Biochemist: The target is a PaaI family thioesterase from a Deltaproteobacteria bacterium: MPEENREEEFEKIAEALSESPYYKHLGMKIVKIRDKSSEAHLVLGAEHKNIWNTIHGGAVASLLDSTCGSSLYSMLDTDEGAITVDLRVNYLAPPREGLMIGKGKFVHRTRNLAWSEAEAYDNDGKLVARAQAIHRIIKRDWGK

The starting binder is an antibody Fv with a heavy chain (HC) and a light chain (LC): VH: QVQLKQSDAELVKPGASVKISCKASGYNFAFFRTHWVKQKPEQGLDWIGYIRASDGTIKYNEKFKDKVTLTADKSSSTASMHLNSLTSEDSAVYFCKRSSPVNSYWGQGTTLTVSS VL: DILMTQSHKFMSTSVGDRVSITCKASQDVRGYVAWYQQKPGRSPKVLIYSALVRATGVPDRFTGSGSGTDFTLTISNVQSEDLTDYFCQQDYNYPDTFGVGTKLELK

Co-folded model of the target and the binder:
């Protein structure tokens, strides 16, 4: 018999992340995890604004960090997880209210480290920001 | 393909109990929440609760907590909803559904009629 | 419980028209809103999730908009098969709650 369906494993992970308190607090979901790639959504509104009534850069960074991390799962064993040790964000255009889409890709893995990249787009497809991330790979129990 | 097949329509007497079943196929049933929803004509939809068989997690809408018991059987990929002490207010169509971050898969519905 | 209010139970339209169905949440739901279509005797079908995103296989004439507490489903170029029931749902906090629905009818 074939091994467990990896697409269903990715769906389980996406659901678990999307239902966590931080994701719900922000209005963020992981909508797709695939081989070496990911997609996440963040619905930006009044609660994401800074004191100048513009979208806080931290909301964009949260989307990019989550998108980067989610792109790693096809390259992790089922008993592995990842924690962020470095996130670099380049802010390229002002973010706007509405849907922001994070698209992530895996870049490289060693035994203990993983590299990934992500880009953030507004609902019109305009590139708002991009990021590079480094994660440390750790042993985790995902509930089998 | 993801499918949820519900048990047939039921006609029952007041005071009785009934079990409505929902058999899943095309996916790993135990990994995902199975939700239950009640729909009365002209009164809209009420979320009843969910069950996840992998870890035994159950959550009930408070308004159904004393009416409904949710169970699941991993080996048959079947979720079941038991309704007790039936009254005419329980007459409705009941749906099971599986949700994901980007989609929702519904059973065909089971009509329950509570009549003397 | 979060109340989802659709202010119109019925709306009249014609084939080819543009119609907007509204839904208001009693509190900020962080965009955790879905829109469903339901034909008589059938189970609901998701059209829009996360307030703004069309589900796979849903025609481009269906669009979602809004944020915070105010959400809208817009149907452009209404087709005869679109003359049925539509309702919103929040899944931000349990219990999940639904709007009572809006029936779209031929003018």
């Amino acid at each position: 018999m074939p091994e467990e369906n990896r697409e269903e494993e990715f769906e389980k992970i996406a659901e678990a992340l999307s239902e966590s308190p931080y994701y719900k607090h922000l209005g963020m979901k992981i909508v797709k995890i695939r081989d070496k790639s990911s997609e996440a959504h963040l619905v930006l509104g009044a609660e994401h604004k800074n004191i100048w009534n513009t979208i806080h850069g931290g909301a964009v960074a949260s989307l990019l960090d989550s998108t980067c991390g989610s792109s790693l799962y096809s390259m992790l064993d089922t008993d592995e997880g990842a924690i962020t040790v470095d996130l670099r964000v380049n802010y390229l255009a002002p973010p706007r209210e509405g849907l922001m889409i994070g698209k992530g890709k895996f870049v490289h893995r060693t035994r203990n480290l993983a590299w990934s990249e992500a880009e953030a787009y507004d609902n019109d497809g305009k590139l708002v920001a991009r990021a590079q991330a480094i994660h440390r790979i750790i042993k985790r129990d995902w509930g089998k | 393909q993801v499918q949820l097949k519900q048990s047939d329509a039921e006609l029952v007497k007041p005071g009785a109990s009934v079990k409505i079943s929902c058999k899943a196929s095309g996916y790993n049933f135990a990994f995902f929440r199975t939700h239950w929803v009640k729909q009365k004509p002209e009164q809209g939809l009420d979320w009843i609760g969910y069950i996840r068989a992998s870890d035994g997690t159950i959550k009930y809408n408070e308004k159904f907590k004393d009416k409904v018991t949710l169970t699941a059987d991993k080996s048959s990929s079947t979720a079941s909803m038991h309704l007790n002490s039936l009254t005419s207010e329980d007459s409705a169509v009941y749906f099971c559904k599986r949700s994901s971050p980007v989609n929702s898969y519904w059973g065909q519905g089971t009509t329950l009629t509570v009549s003397s | 419980d979060i109340l989802m209010t659709q202010s119109h139970k019925f709306m009249s339209t014609s084939v080819g028209d543009r119609v907007s169905i509204t839904c208001k949440a009693s509190q900020d739901v962080r965009g955790y809103v879905a829109w469903y279509q339901q034909k008589p005797g059938r189970s609901p079908k998701v059209l829009i999730y996360s307030a703004l995103v069309r589900a796979t296989g849903v025609p481009d004439r269906f669009t979602g908009s809004g944020s915070g507490t105010d959400f809208t489903l817009t149907i452009s170029n209404v087709q005869s098969e679109d003359l049925t029931d539509y309702f919103c749902q929040q899944d931000y906090n349990y219990p999940d709650t639904f709007g009572v629905g809006t029936k779209l009818e031929l003018k």

Numbering runs sequentially along each chain, without an antibody scheme. What does the site look like?

Structural biologist: The structures and binding changes all come from computer prediction, not laboratory measurement. The HC faces a charged target helix carrying E8, E11, K12, E15 and E19. The LC covers the target's exposed backbone around K24 to K29 and a strand surface bearing H41 and L99.

Biochemist: HC V102, in CDR-H3, rests against target V31. Does HC V102->E make a better or a worse binder?

Structural biologist: A worse one is predicted, with no reliable placement on the target. A carboxylate is probably a poor partner for the hydrophobic target V31. The starting design stays.

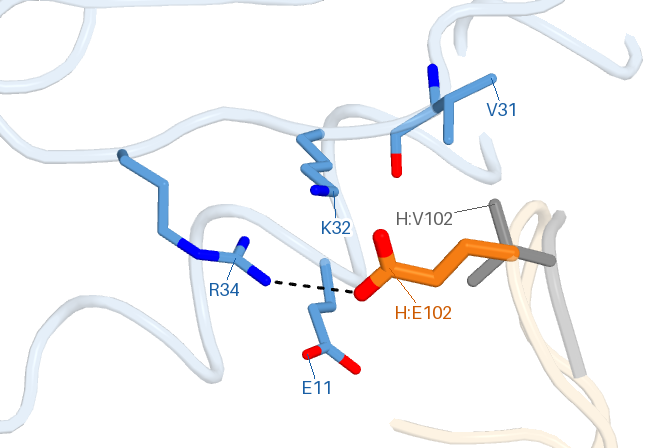
HC V102->E is shown with the old side chain gray, the new one orange, and target E11, V31, K32 and R34 blue. In every panel, a dashed line is a polar contact in that particular model; the text follows the consensus of the predictions, so the two can differ.

Biochemist: HC F32 lies against target E11 and K12, and HC R98 forms a salt bridge with that glutamate. Does HC F32->R + HC R98->Y tend to improve or spoil binding?

Structural biologist: It tends to spoil predicted binding, and the new contacts are uncertain. Losing either the aromatic packing or the charge pair could be responsible.

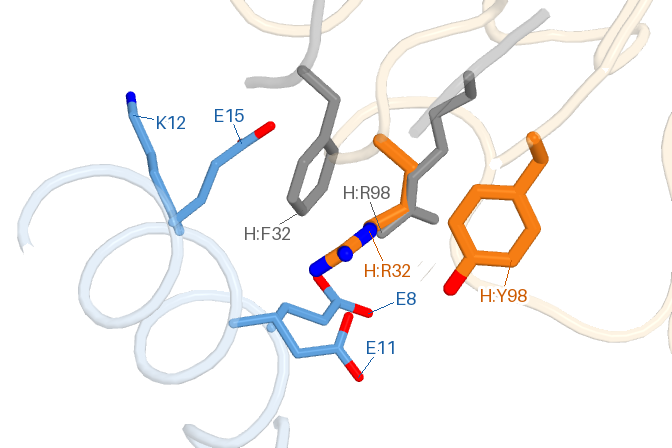
HC F32->R + HC R98->Y is shown with target E8, E11, K12 and E15.

Biochemist: HC R33 pairs with target E15 and E19, as HC R98 does with E11. True or false: with HC R33->K + HC R98->F, the antibody binds less well than the best design so far.

Structural biologist: True, it is predicted to bind less well, and its position is unresolved. Lysine keeps a positive charge whereas phenylalanine cannot pair with target E11, so I suspect the latter mutation.

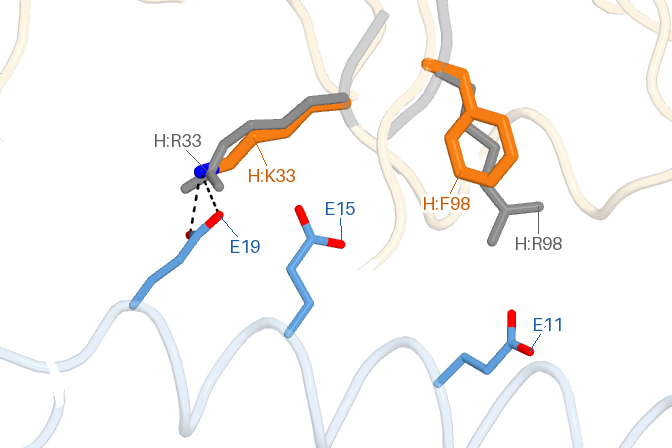
HC R33->K + HC R98->F appears beside target E11, E15 and E19.

Biochemist: HC R98->N + LC Y49->R changes that same partner of target E11 and a framework tyrosine grazing target V31 and H41. Does it improve or worsen binding?

Structural biologist: It worsens modelled binding, leaving no dependable complex. Asparagine cannot form the salt bridge, and arginine may suit the partly hydrophobic strand surface poorly.

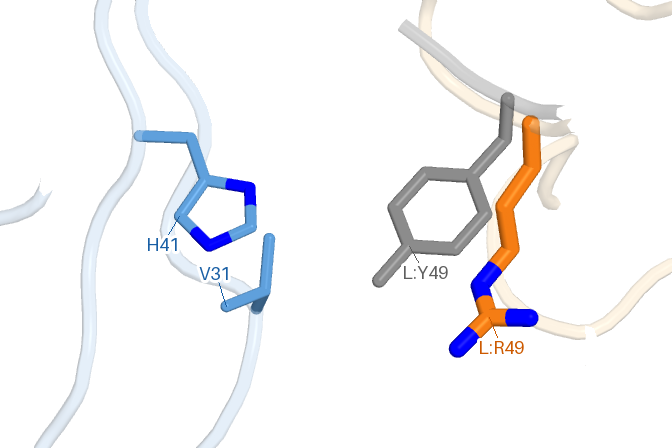
LC Y49->R is laid onto the earlier design's pose, beside target V31 and H41.

Biochemist: Does changing that lightly touching tyrosine alone, with LC Y49->S, make a better or a worse binder?

Structural biologist: A worse binder, by prediction, again without a trustworthy placement. The ring may cover the strand surface in a way that little serine cannot.

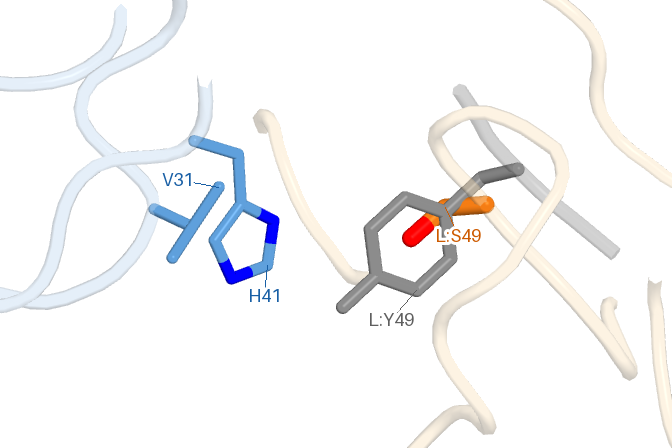
LC Y49->S is shown with target V31 and H41.

Biochemist: LC R30, in CDR-L1, hydrogen-bonds to the target's H25 backbone and leans on its G27 and E47. Does LC R30->Q tend to improve or spoil binding?

Structural biologist: It tends to spoil computed binding, and the glutamine's contacts cannot be assigned. Arginine's reach and positive charge plausibly suit the neighborhood of target E47. The starting sequence remains the best design so far.

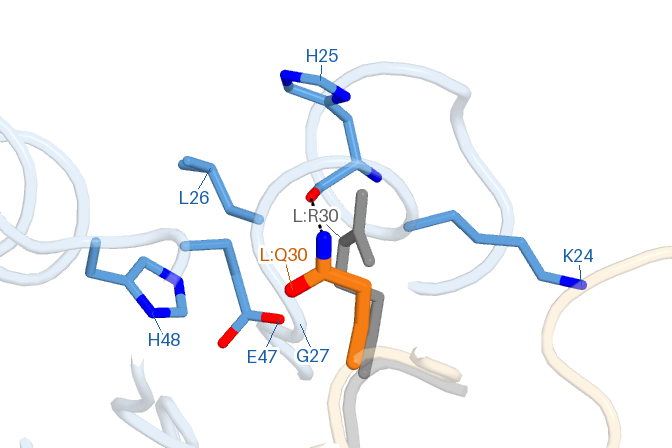
LC R30->Q appears with target K24, H25, G27 and E47.

Biochemist: LC Y32 hydrogen-bonds to the target backbone at S18 and M28 and contacts K24, G27 and K29. LC Y92 touches target K24 and makes a backbone hydrogen bond with it. True or false: LC Y32->F + LC Y92->R weakens binding.

Structural biologist: False; it is predicted to bind better, and both mutations carry forward. LC F32 keeps the packing without the hydroxyl's bonds, while LC R92 hydrogen-bonds to the target's K24 backbone. Elsewhere, HC R33 settles against target E19, and HC P101 gains a backbone hydrogen bond with target K29. The ring seems sufficient at LC position 32, but neither mutation can take sole credit.

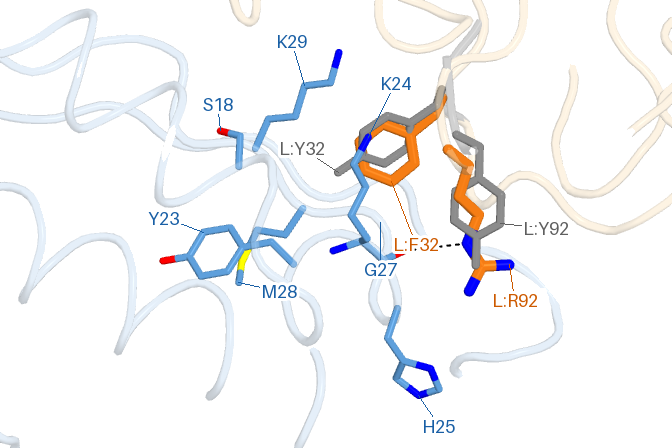
LC Y32->F + LC Y92->R is shown with target S18, K24, G27, M28 and K29.

Biochemist: Besides that bond, HC P101 touches target A14 and E15, while HC V102 meets target V31. Does HC P101->T + HC V102->T improve or worsen binding?

Structural biologist: It improves predicted binding, so both stay. HC T101 contacts target E15 and hydrogen-bonds to the I30 backbone, and HC T102 still meets target V31. HC S99 gains a hydrogen bond to target E15, though LC R30 loses a salt bridge with target E47. Threonine probably suits this strand edge because it combines valine's branched shape with a hydroxyl.

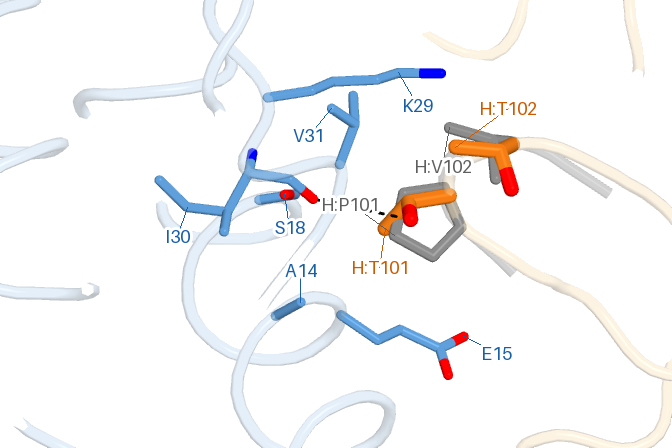
HC P101->T + HC V102->T appears with target A14, E15, K29, I30 and V31.

Biochemist: HC R33 still bridges target E15 and E19. Does HC R33->K alone make a better or a worse binder?

Structural biologist: A better one is predicted, and the lysine is kept. It retains only the salt bridge to target E19, so the contacts do not explain the gain. This points toward HC R98->F as the problem in the earlier pair, although the background has since changed.

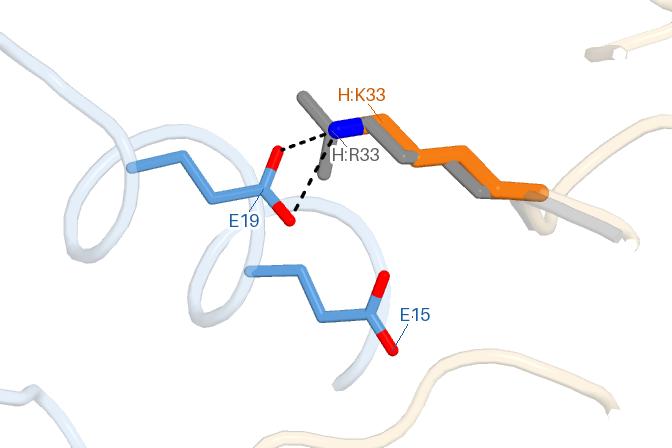
HC R33->K is shown with target E15 and E19.

Biochemist: HC S54, in CDR-H2, has no consistent contact with the target. Does HC S54->G tend to improve or spoil binding?

Structural biologist: It tends to improve modelled binding and joins the best design so far. Glycine makes no lasting contact either. It might relax the loop, but that is conjecture.

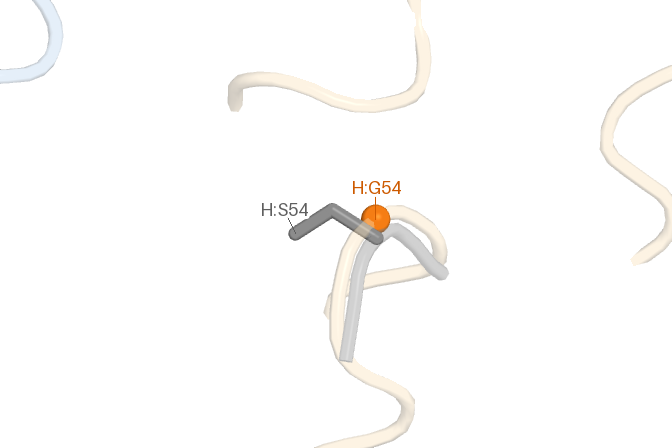
HC S54->G is shown with no target residue close enough to draw.

Biochemist: HC S100 only brushes target E11 and E15. True or false: with HC S100->T, the antibody binds less well.

Structural biologist: False; it is expected to bind about as well, and serine stays. The threonine finds no steady partner. HC T101 regains its apparently intermittent bond to the target's I30 backbone, while HC S99 loses its bond to target E15, perhaps an even trade.

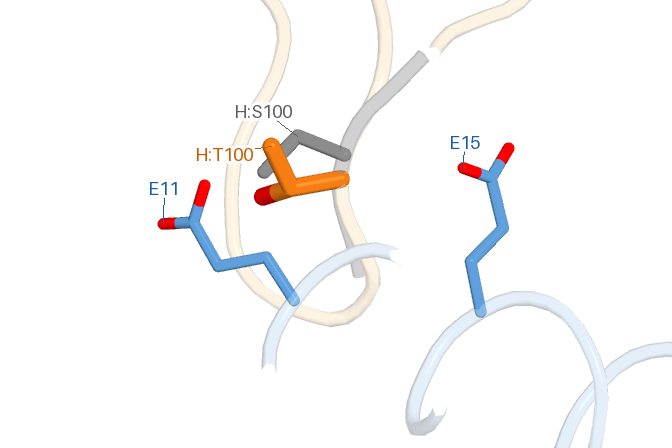
HC S100->T appears beside target E11 and E15.

Biochemist: HC F32 now rests on target E11, and LC D28 sits near the similarly charged target E47. Does HC F32->Y + LC D28->R improve or worsen binding?

Structural biologist: It greatly worsens predicted binding, and no credible arrangement emerges. The charge reversal looks attractive on paper, but it puts another arginine near LC R30, and the added hydroxyl may crowd the target helix. Either could be at fault.

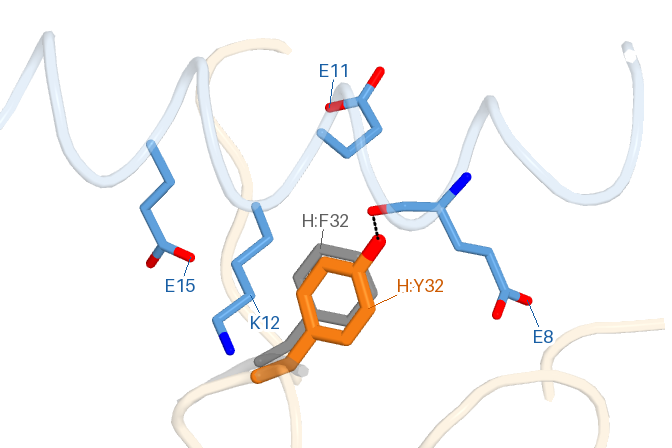
HC F32->Y is shown with target E8, E11, K12 and E15.

Biochemist: HC T101 touches target E15 and has a backbone hydrogen bond with K29, while LC Y49 skims target K29, V31 and H41. Does HC T101->S + LC Y49->L make a better or a worse binder?

Structural biologist: A worse binder, as computed. HC S101 contacts target V31 and bonds to its backbone, but LC L49 has no stable contact. HC S99 loses its bond to target E15, HC T102 its packing against target V31, and LC V53 its packing against target H41. Removing the methyl group, the ring or both may loosen this region.

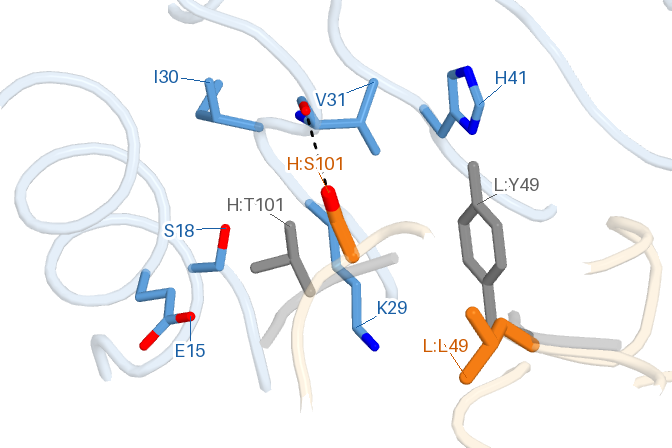
HC T101->S + LC Y49->L appears with target E15, K29, I30, V31 and H41.

Biochemist: Back on the best design so far, LC Y49 still skims those residues. Does LC Y49->W tend to improve or spoil binding?

Structural biologist: It seems to do neither in the prediction, so tyrosine stays. Tryptophan sits against target V31 and H41. Since the mutants carrying serine, leucine or arginine here all fare worse, an aromatic ring appears useful, though of those only serine is tested alone.

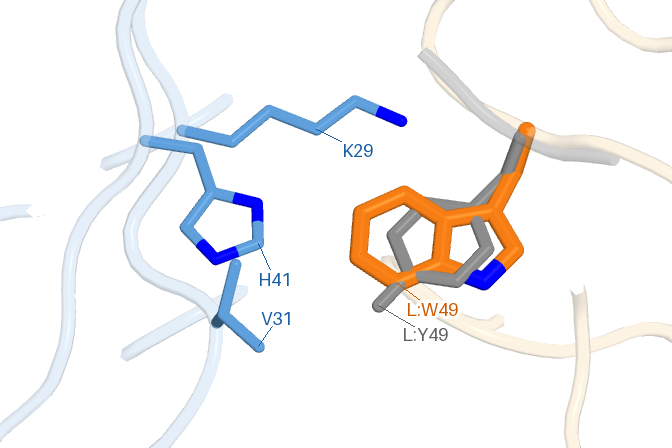
LC Y49->W is shown with target K29, V31 and H41.

Biochemist: HC F32 contacts target E11, and LC S50 grazes target K29 and V43. True or false: HC F32->W + LC S50->G weakens binding.

Structural biologist: True, it is predicted to bind far less well, with too uncertain a placement to read contacts. Tryptophan may be too bulky against the helix, or glycine may unsettle CDR-L2. Neither is kept.

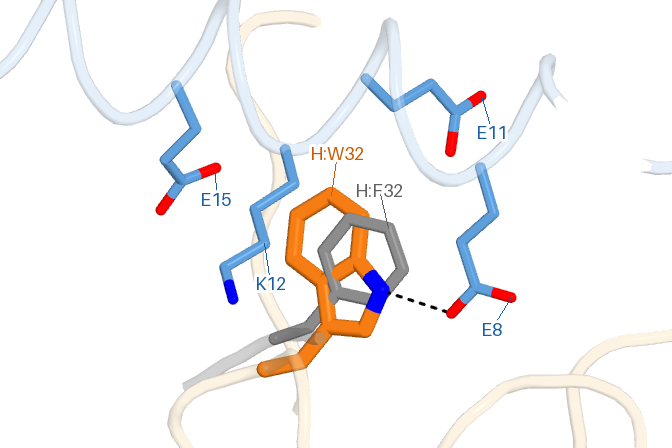
HC F32->W appears with target E8, E11, K12 and E15.

Biochemist: Neither LC V29, in CDR-L1, nor LC A55, in CDR-L2, touches the target consistently. Does LC V29->I + LC A55->L improve or worsen binding?

Structural biologist: It improves predicted binding, and both are kept, although neither makes steady contact. LC D91 gains a salt bridge with target K29, and HC T101 recovers its bond to the target's I30 backbone. HC S99 loses its bond to target E15, and LC R30 its packing against target H25. The larger hydrophobic side chains may act indirectly by adjusting the loops.

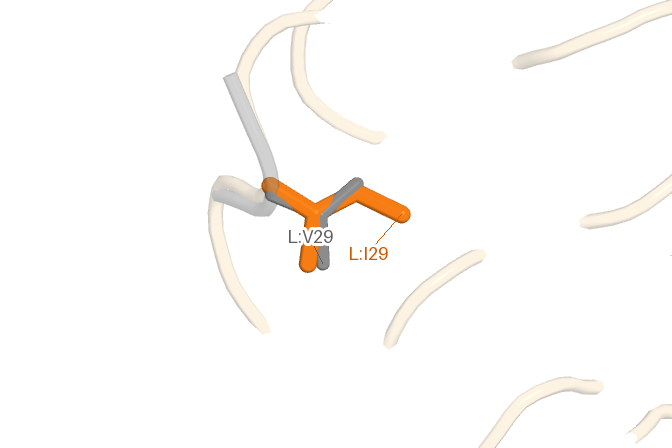
LC V29->I is shown with no target residue near enough to draw.

Biochemist: Which design is best overall?

Structural biologist: That mutant is, with this sequence: VH: QVQLKQSDAELVKPGASVKISCKASGYNFAFFKTHWVKQKPEQGLDWIGYIRAGDGTIKYNEKFKDKVTLTADKSSSTASMHLNSLTSEDSAVYFCKRSSTTNSYWGQGTTLTVSS VL: DILMTQSHKFMSTSVGDRVSITCKASQDIRGFVAWYQQKPGRSPKVLIYSALVRLTGVPDRFTGSGSGTDFTLTISNVQSEDLTDYFCQQDRNYPDTFGVGTKLELK

It carries HC R33->K + HC S54->G + HC P101->T + HC V102->T and LC V29->I + LC Y32->F + LC A55->L + LC Y92->R. It is predicted to bind far better than the start, with a confidently modelled interface.

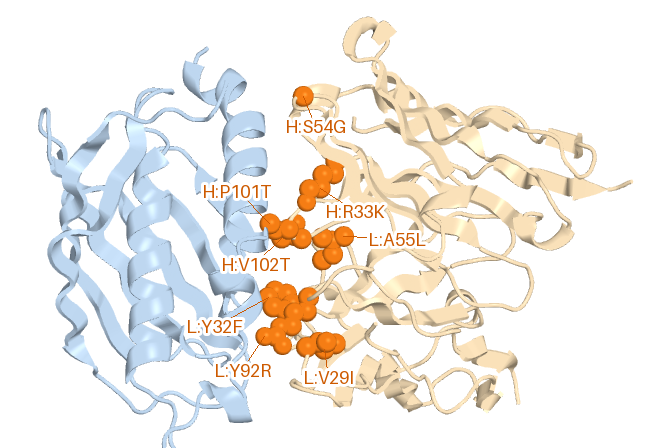
The whole final complex shows the target in pale blue, the binder in pale orange, and side chains that differ from the start as orange spheres.

Biochemist: What does this target want from a binder?

Structural biologist: Along the helix, the predictions favor positive charges, with HC K33 facing target E19 and HC R98 facing target E11, beside the phenyl rings of HC F31 and HC F32. At the strand edge they favor small, branched, polar residues, with HC T101 bonding to the target backbone and HC T102 against target V31.

On the LC, they favor arginines at 30 and 92 reaching the target backbone around K24 and H25, a phenyl ring at 32, and aspartate at 91 opposite target K29. An aromatic residue at LC 49, with hydrophobic LC L52 and LC V53, covers the patch around target H41 and L99. Loop positions outside the contact surface are also worth exploring.

They argue against glutamate at HC 102, glutamine at LC 30 and a nonaromatic residue at LC 49. Every mutant replacing HC F32 or HC R98 also has poorer predicted binding, so both are best preserved, though neither is ever changed alone.